The target is a tetratricopeptide repeat protein from the Bacteroidota/Chlorobiota group.

Target sequence: MQNTRLEQLKQYLLNEPDDSFLKYAIATEYIKLDQLDEALNYFTELVTTDENYVGTYYHLGKLYEKLSKKDDAEATYKKGLMIARKAGKMHAAAELQQALNSVLGLDYEDD

Starting nanobody, numbered sequentially along the chain: DVQLVESGGGLVQPGGSLRLSCAASESIPIGGRFAWYRQGPGEQRELVAVIFITGAALYADSVKGRFTISRDNAKNMVYLLMSNLRPEDTAVYYCNRITTGPWGQGTQVTVSS

Modelled complex:
């Protein structure tokens, strides 16, 4: 089944190849389609060209967890947390801290 | 400024193939993004294909399935393989980094029976 939203986003990105949101949106569409290698390509492009795009890090970390790459997920969450705190993005920092705690096995001790 | 030099154009029959090449006048850093553009007679320059740092590629609908952009980072080369060419593909083809910069002279592709 062809995903017309993904193809539309790709056409938009073709016309705006520096657009970080479009790379993000394409990567998340690939996750929904369970095309994880393609998602990784677009998140990797995004972090390479715009490391301060805070939205990348939560989803990339979750993608690494789904790929059974816990060390990469941990590193991703730590980098995202540093970027979010430096940018004053407190909601994103809280989400990244929670994800980091989860991958480290720390959140189940809070009962 | 790094100048990009296009080559490989020529006159071909409809249905034919050409491979265009893009070389830097100096070394291009590994990880750069590149695009091919074309400009037909009396038309605006249009984006044809993009290759990202990761090797992911995007294509204009008019060329999807017929053109392939590729790169050889060791040689600092970007290529455009054009297959099943049609008269409407006639244009001067340019390569450039995705961000603006100086344009080369381009390479003429003419598809005529």
């Amino acid at each position: 089944m062809q995903n017309t939203r993904l193809e539309q986003l790709k056409q938009y990105l073709l016309n705006e190849p520096d657009d970080s949101f479009l790379k993000y949106a394409i990567a998340t569409e690939y996750i929904k389609l369970d095309q994880l290698d393609e998602a990784l390509n677009y998140f990797t492009e995004l972090v390479t060209t715009d490391e301060n795009y805070v939205g990348t890090y939560y989803h990339l970390g979750k993608l690494y967890e789904k790929l059974s790459k816990k060390d990469d997920a941990e590193a991703t969450y730590k980098k995202g947390l540093m970027i979010a705190r430096k940018a004053g993005k407190m909601h994103a920092a809280a989400e990244l801290q929670q994800a980091l705690n989860s991958v480290l096995g720390l959140d189940y001790e809070d009962d | 400024d790094v100048q990009l030099v296009e080559s490989g154009g020529g006159l071909v029959q409809p249905g034919g193939s050409l491979r265009l090449s893009c070389a830097a006048s100096e070394s291009i850093p590994i990880g750069g993004r590149f695009a091919w553009y074309r400009q037909g007679p009396g038309e605006q320059r249009e984006l044809v294909a993009v290759i990202f740092i990761t090797g992911a590629a995007l294509y204009a609908d008019s060329v999807k399935g017929r053109f392939t952009i590729s790169r050889d980072n060791a040689k600092n080369m970007v290529y455009l393989l054009m297959s099943n060419l049609r008269p409407e593909d006639t244009a001067v083809y340019y390569c450039n980094r995705i961000t603006t910069g100086p344009w080369g002279q381009g390479t003429q592709v003419t598809v005529s029976s």

All structures and binding effects described here were computed, and none was measured.

## Mutant 1

The starting nanobody, the initial reference, received p.Ile53Lys/p.Ile98Leu. Ile53 in CDR2 had packed against target Glu45 and Thr48 and made a backbone hydrogen bond to Glu45, while Ile98 in CDR3 had rested on target Pro17. The pair was predicted to diminish binding severely and was dropped. No reliable pose emerged, so neither mutation could be singled out.

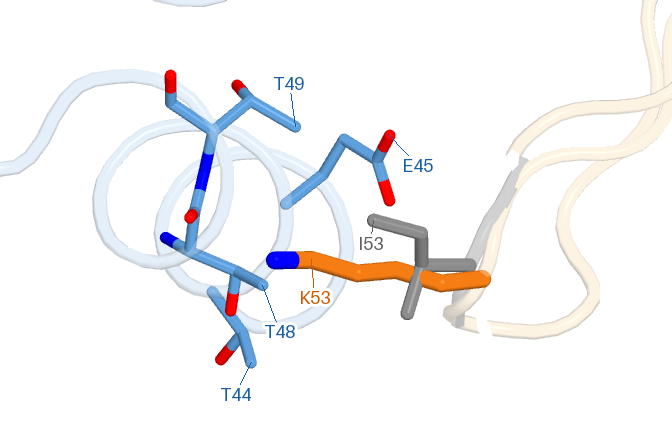
Mutation p.Ile53Lys laid onto the reference pose near target Glu45 and Thr48, with the old side chain gray, the new one orange and target residues blue. These views use one predicted model apiece and draw its polar contacts as dashes; the text goes by what most predictions agree on, which may be fewer bonds.

## Mutant 2

In p.Ala56Ile/p.Ile98Gly, CDR2 residue Ala56 had touched target Tyr42, and Ile98 had touched target Pro17. This mutant was expected to enhance affinity greatly and became the reference. Ile56 reached both Asn41 and Tyr42 of the target, while Gly98 made no lasting contact. Binder Arg33 now lay on target Pro17, and binder Thr54 gained a hydrogen bond to target Glu45, although binder Lys64 lost its salt bridge to target Glu7. The larger side chain at 56 plausibly covered more of the helix, but removing Ile98 may also have helped.

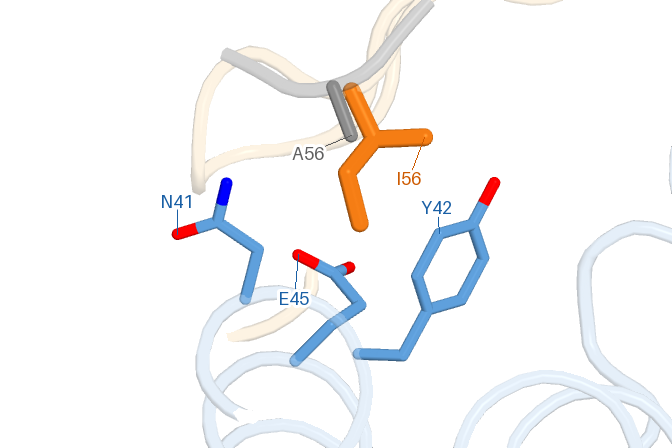
Mutation p.Ala56Ile beside target Asn41, Tyr42 and Glu45.

## Mutant 3

The single mutation p.Leu58Phe replaced a CDR2 leucine that lay across Lys10, Leu13 and Leu14 on a target helix. It was predicted to destabilize the complex strongly, and Leu58 stayed. The nanobody could not be placed with confidence. Since phenylalanine is also hydrophobic, the likely problem was shape, with a rigid ring fitting poorly where leucine had nestled.

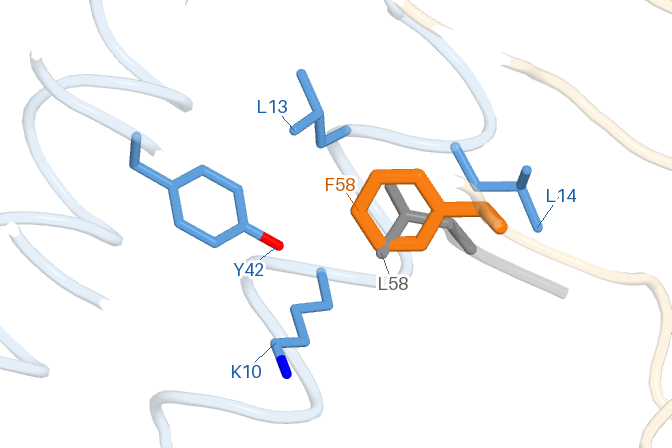
Mutation p.Leu58Phe among target Lys10, Leu13, Leu14 and Tyr42.

## Mutant 4

With p.Ile56Leu/p.Leu58Asn, the changes fell on Ile56, against target Asn41 and Tyr42, and Leu58, against target Lys10, Leu13 and Leu14. Affinity was expected to be much reduced, so both were discarded. Again there was no dependable pose. A polar amide is a poor partner for two leucines, which made Asn58 the natural suspect, though Leu56 was not tested separately.

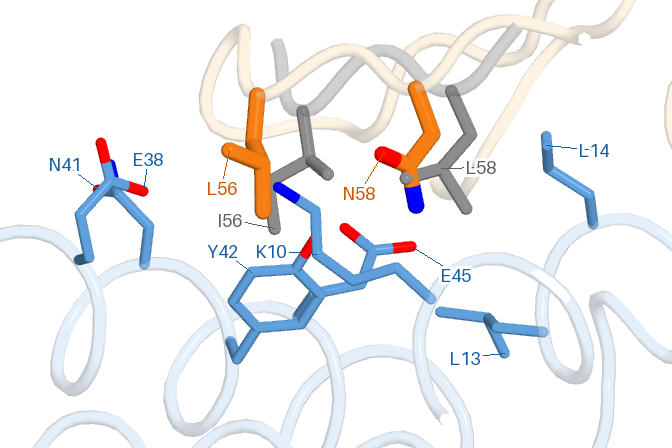
Mutations p.Ile56Leu/p.Leu58Asn near target Leu13, Leu14, Asn41 and Tyr42.

## Mutant 5

Two CDR2 residues changed in p.Val50Ile/p.Phe52Met. Val50 had touched target Leu14, and Phe52 had spanned target Leu13, Pro17, Lys23 and Glu45. Predicted binding was essentially unchanged, and the reference stood. Ile50 extended to target Pro17, while Met52 kept the phenylalanine's partners except Lys23. An aromatic ring at 52 therefore seemed dispensable.

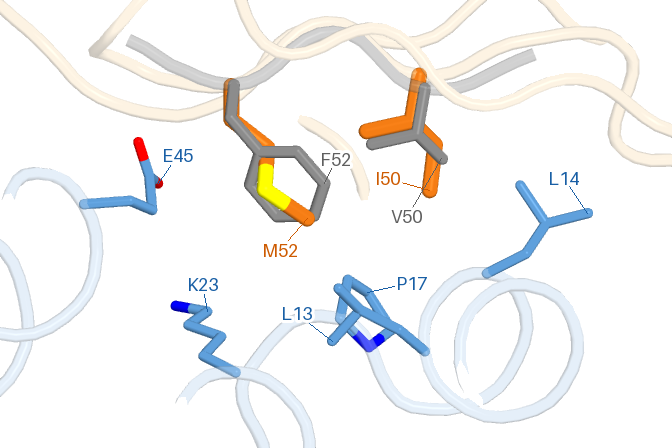
Mutations p.Val50Ile/p.Phe52Met with target Leu13, Leu14, Pro17, Lys23 and Glu45.

## Mutant 6

Next came p.Phe52Tyr/p.Leu58Arg, altering the ring that lay between target Leu13, Pro17, Lys23 and Glu45 and the leucine on target Lys10, Leu13 and Leu14. The pair was predicted to diminish binding sharply and was set aside. The nanobody adopted a different pose, with Tyr52 on target Pro17 and Asp18 and Arg58 on Pro17. A charged side chain probably could not occupy the leucine patch beside target Lys10, although the tyrosine may have contributed.

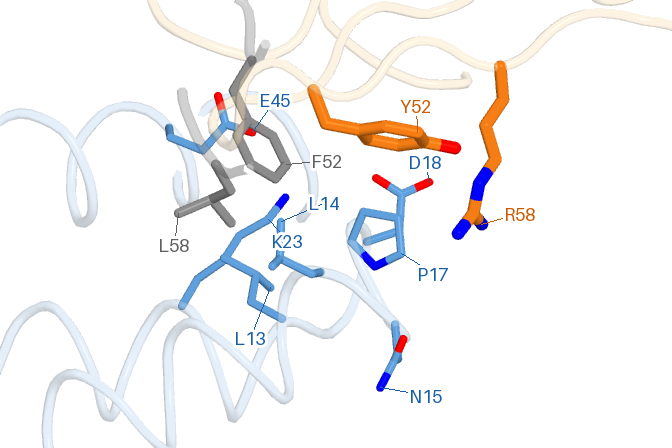
Mutations p.Phe52Tyr/p.Leu58Arg near target Leu13, Leu14, Pro17 and Asp18.

## Mutant 7

The p.Phe52Ser/p.Thr54His mutant exchanged Phe52, with its contacts to target Leu13, Pro17, Lys23 and Glu45, and CDR2 residue Thr54, which packed on target Thr44 and Glu45 and hydrogen-bonded to Glu45 through both backbone and side chain. A large loss of affinity was expected, and neither mutation was kept. No credible pose was found. Serine would offer little nonpolar surface, and histidine might not reproduce the threonine's short-range hydrogen bond.

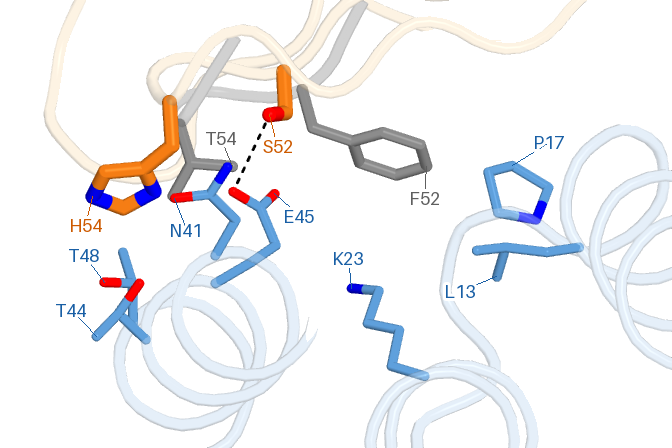
Mutations p.Phe52Ser/p.Thr54His near target Leu13, Pro17, Thr44 and Glu45.

## Mutant 8

In p.Gly31Ser/p.Ile53Asn, CDR1 residue Gly31 had no persistent target contact, and Ile53 held target Glu45 through its backbone. The modelled complex was about as stable as before, leaving the reference in place. Ser31 also stayed clear of the target, and Asn53 preserved the hydrogen bond. Position 53 apparently contributed mainly through its main chain.

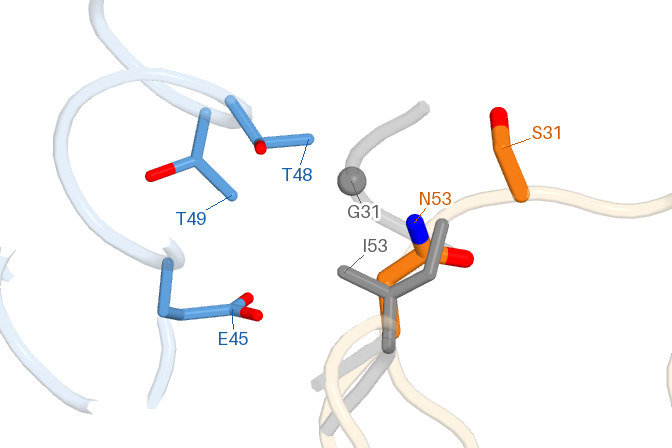
Mutations p.Gly31Ser/p.Ile53Asn, shown with target Glu45, Thr48 and Thr49.

## Mutant 9

The mutations p.Arg33Gly/p.Phe52Val replaced CDR1 residue Arg33, which packed on target Pro17 and formed a salt bridge with Asp18, and Phe52, which touched target Leu13, Pro17, Lys23 and Glu45. They were predicted to destabilize the complex greatly and went no further. The pose was unresolved. Shortening both side chains probably left the target's Pro17 loop with too little to rest against.

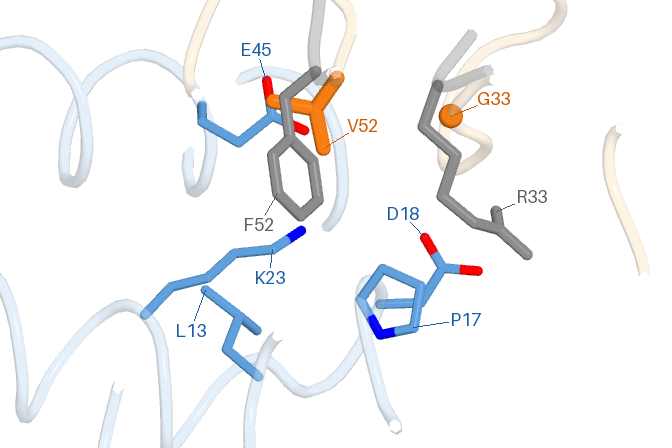
Mutations p.Arg33Gly/p.Phe52Val near target Leu13, Pro17, Asp18, Lys23 and Glu45.

## Mutant 10

In p.Arg33Gln/p.Val50Met, the arginine on target Pro17 and Asp18 changed together with the valine on target Leu14. This combination was expected to reduce affinity and was not adopted. Gln33 hydrogen-bonded to target Asp18, Lys23, Glu45 and the Pro17 backbone, and Met50 touched target Leu14 and Pro17. However, binder Leu47 left target Leu14, and binder Phe52 left target Leu13 and Pro17. The new polar contacts seemingly did not repay the lost salt bridge and rearranged packing.

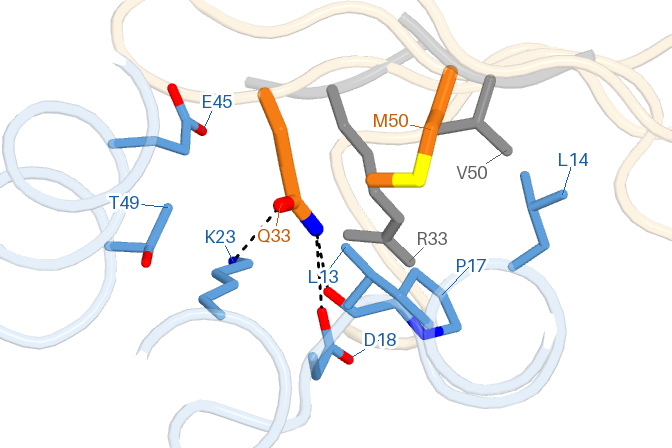
Mutations p.Arg33Gln/p.Val50Met with target Leu14, Pro17, Asp18, Lys23 and Glu45.

## Mutant 11

The p.Arg33Leu/p.Ile56Val mutant altered the partner of target Pro17 and Asp18 and the partner of target Asn41 and Tyr42. Binding was predicted to diminish steeply, and the reference was retained. Leu33 kept Pro17 but lost Asp18, while Val56 touched the same residues as the isoleucine. The missing Asp18 contact was the clearest loss, though thinner packing at 56 could also have mattered.

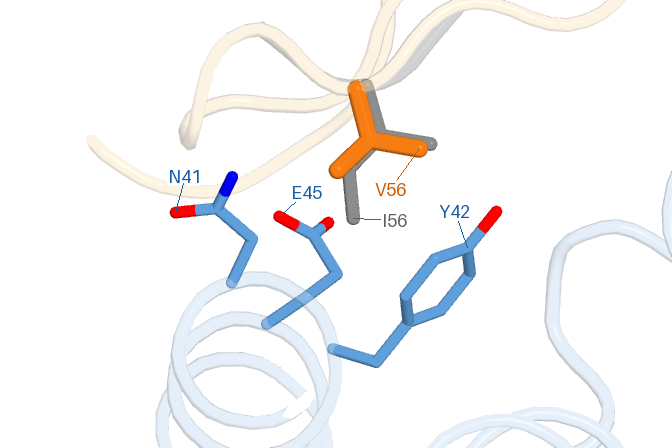
Mutation p.Ile56Val beside target Asn41, Tyr42 and Glu45.

## Mutant 12

On its own, p.Ile53Pro changed a residue whose backbone bonded to target Glu45. It was predicted to destabilize the complex and was rejected. Pro53 touched target Thr49, but the hydrogen bond was gone. Proline has no amide hydrogen to donate, which would explain why it was less tolerated than asparagine.

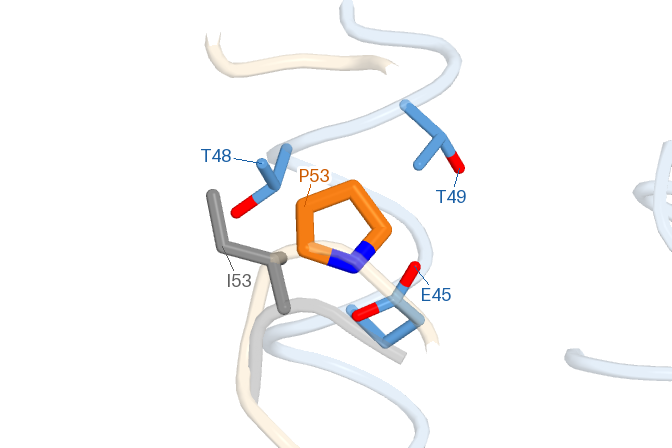
Mutation p.Ile53Pro near target Glu45, Thr48 and Thr49.

## Mutant 13

Both mutations in p.Pro29Leu/p.Arg33Tyr lay in CDR1. Pro29 had made no lasting target contact, whereas Arg33 had packed on target Pro17 and paired with Asp18. Together they were predicted to boost binding, and this mutant became the reference. Tyr33 packed against both loop residues, and Leu29 stayed off the target. Binder Val50 also reached target Pro17, and the salt bridge from binder Lys64 to target Glu7 returned. A broad ring seemed able to replace the charge pair at 33, although an indirect effect of Leu29 could not be excluded.

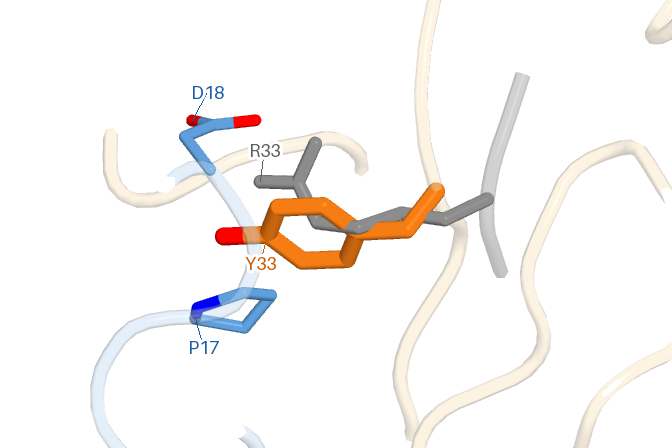
Mutation p.Arg33Tyr beside target Pro17 and Asp18.

## Mutant 14

The single change p.Phe52Leu removed the ring touching target Leu13, Pro17, Lys23 and Glu45. It was expected to enhance affinity and was carried forward as the reference. Leu52 touched only target Glu45, against which binder Ile56 now packed as well. The contacts did not readily explain the gain; perhaps a more compact side chain let CDR2 settle against the helix.

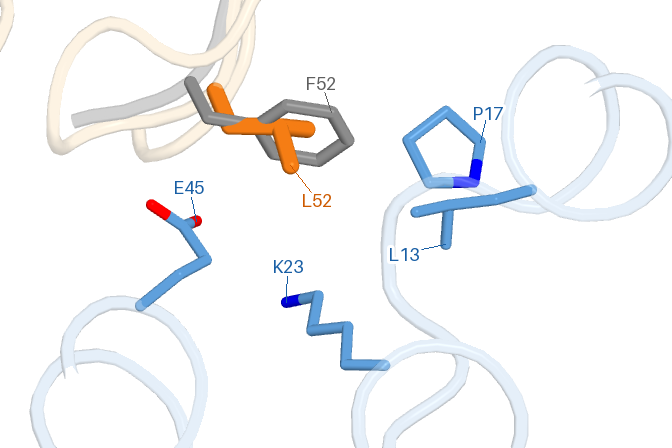
Mutation p.Phe52Leu with target Leu13, Pro17, Lys23 and Glu45.

## Mutant 15

In p.Tyr33Leu/p.Leu58Tyr, Tyr33 had covered target Pro17 and Asp18, and Leu58 had covered target Lys10, Leu13 and Leu14. The exchange was predicted to destabilize the complex substantially and was abandoned. The pose shifted, leaving Tyr58 on target Lys10 alone and Leu33 on target Leu13 and Pro17. Binder Arg97 gained a salt bridge to target Asp18, evidently too little compensation. As with phenylalanine, a ring at 58 appeared to fit badly, though Leu33 may have shared the responsibility.

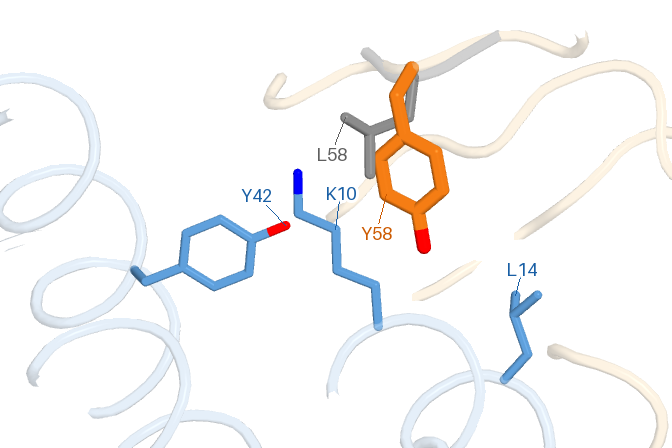
Mutation p.Leu58Tyr near target Lys10, Leu14 and Tyr42, with the old binder laid onto the new pose.

## Mutant 16

The pair p.Leu52Tyr/p.Leu58Ile replaced the leucine on target Glu45 and the leucine on target Lys10, Leu13 and Leu14. It was expected to reduce affinity greatly, so both leucines remained. Tyr52 touched target Leu13, Pro17, Lys23 and Glu45 and hydrogen-bonded to the Pro17 backbone. Meanwhile Ile58 lost target Lys10, binder Ile53 lost target Thr48, and binder Ile56 lost target Glu45. The ring may have displaced CDR2, or isoleucine may have branched too close to the backbone to fit at 58.

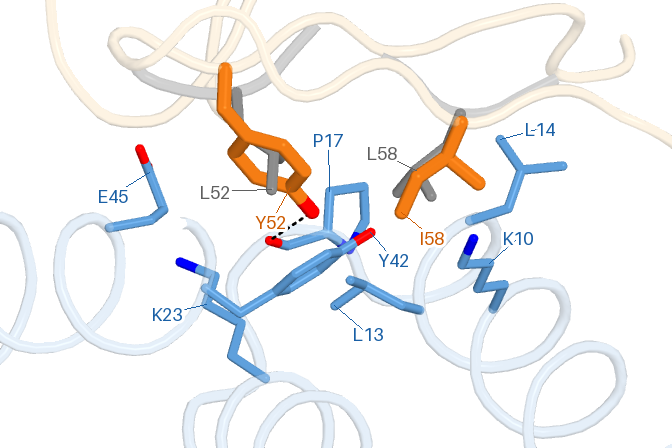
Mutations p.Leu52Tyr/p.Leu58Ile with target Lys10, Leu13, Leu14, Pro17, Lys23 and Glu45.

## Mutant 17

The p.Gly31Thr/p.Phe34Met mutant changed two CDR1 residues with no regular target contact. No appreciable change in affinity was expected, and the reference stayed. Neither new side chain engaged the target, which probably accounted for the tolerance.

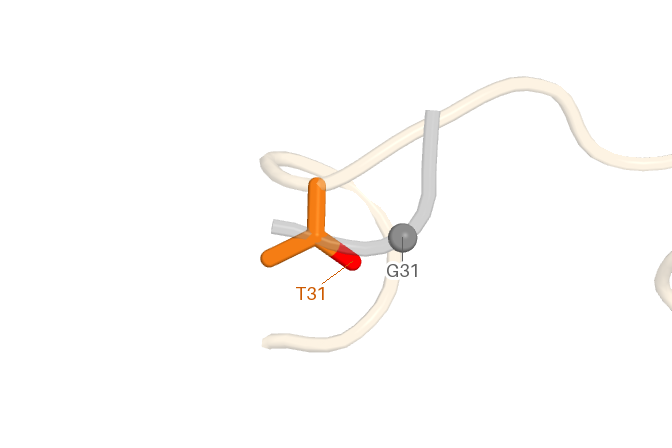
Mutation p.Gly31Thr, with no target residue near enough to be drawn.

## Mutant 18

In p.Thr54Asp/p.Thr100Asn, Thr54 had packed on target Thr44 and Glu45 and hydrogen-bonded to Glu45, while Thr100 in CDR3 had no stable contact. Binding was predicted to diminish drastically, and the pair was discarded. No trustworthy pose resulted. Asp54 was the likelier cause, since it would replace a hydrogen-bond donor with a negative charge beside the target's glutamate.

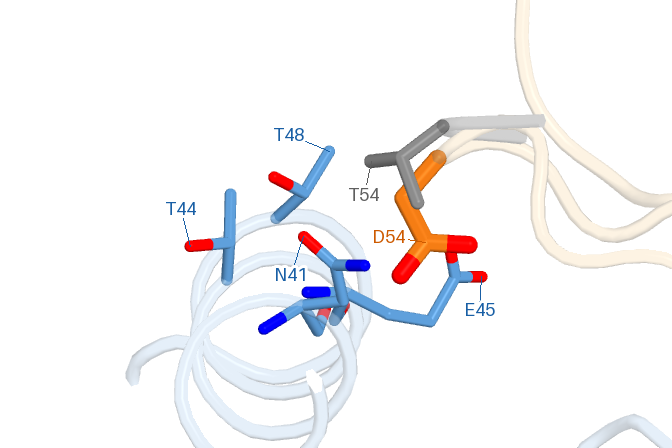
Mutation p.Thr54Asp laid onto the reference pose near target Thr44 and Glu45.

## Mutant 19

The single mutation p.Tyr33Thr shortened the side chain lying on target Pro17 and Asp18. It was expected to reduce affinity, and Tyr33 was kept. Thr33 still touched Pro17 but no longer reached Asp18, suggesting that coverage of both loop residues mattered.

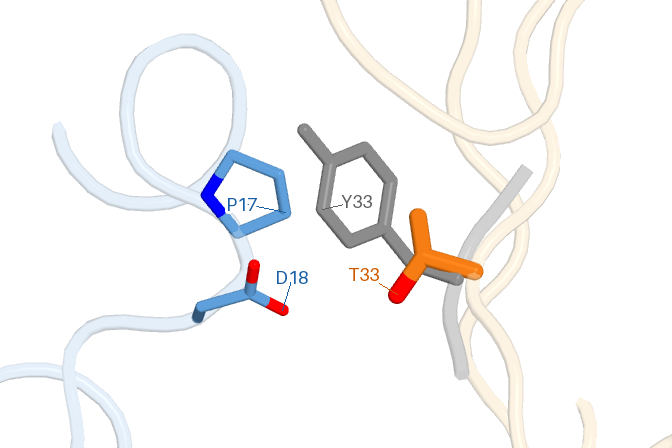
Mutation p.Tyr33Thr beside target Pro17 and Asp18.

## The resulting design

The best design was mutant 14, carrying p.Pro29Leu/p.Arg33Tyr/p.Phe52Leu/p.Ala56Ile/p.Ile98Gly. It was predicted to bind far more strongly than the starting nanobody, with a confidently modelled interface.

Final sequence: DVQLVESGGGLVQPGGSLRLSCAASESILIGGYFAWYRQGPGEQRELVAVILITGIALYADSVKGRFTISRDNAKNMVYLLMSNLRPEDTAVYYCNRGTTGPWGQGTQVTVSS

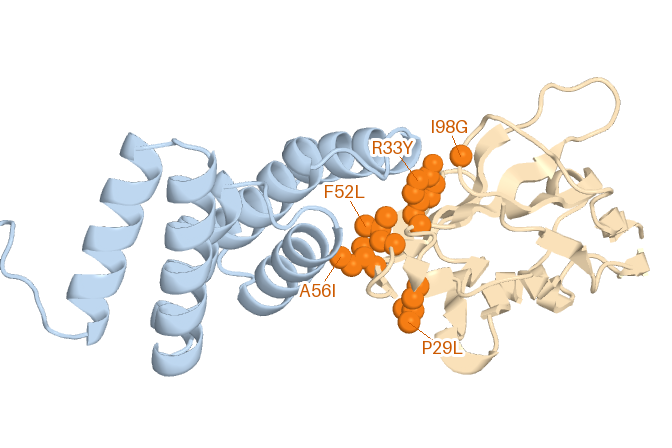
The whole final complex, with the target pale blue, the binder pale orange and side chains that differ from the start as orange spheres.

## What the target wants

The predictions favored an interface carried mostly by CDR2, spanning two target helices. On the first, binder Leu58 covered Lys10, Leu13 and Leu14, supported by binder Leu47 and Val50 on Leu14 and a backbone hydrogen bond from binder Tyr59 to Gln11. Leucine was the clear choice at 58: every mutant replacing it fared far worse, although only phenylalanine was tested alone.

On the second helix, target Glu45 was the hub. The predictions favored threonine at binder position 54 for its hydrogen bonds, and a residue at 53 able to donate a backbone hydrogen bond. They also favored leucine over phenylalanine at 52, and isoleucine at 56 against target Asn41, Tyr42 and Glu45, a choice that arrived together with Gly98. The target's Pro17–Asp18 loop was best served by a large side chain at binder position 33 that covered both residues, preferably tyrosine.

The changes to avoid were a ring at 58, proline at 53 and a short side chain at 33. On evidence from paired mutations only, the predictions also disfavored polar or charged residues at 58, aspartate or histidine at 54, and tyrosine or small residues at 52. Additional contacts at one position did not ensure better predicted binding when packing elsewhere was lost.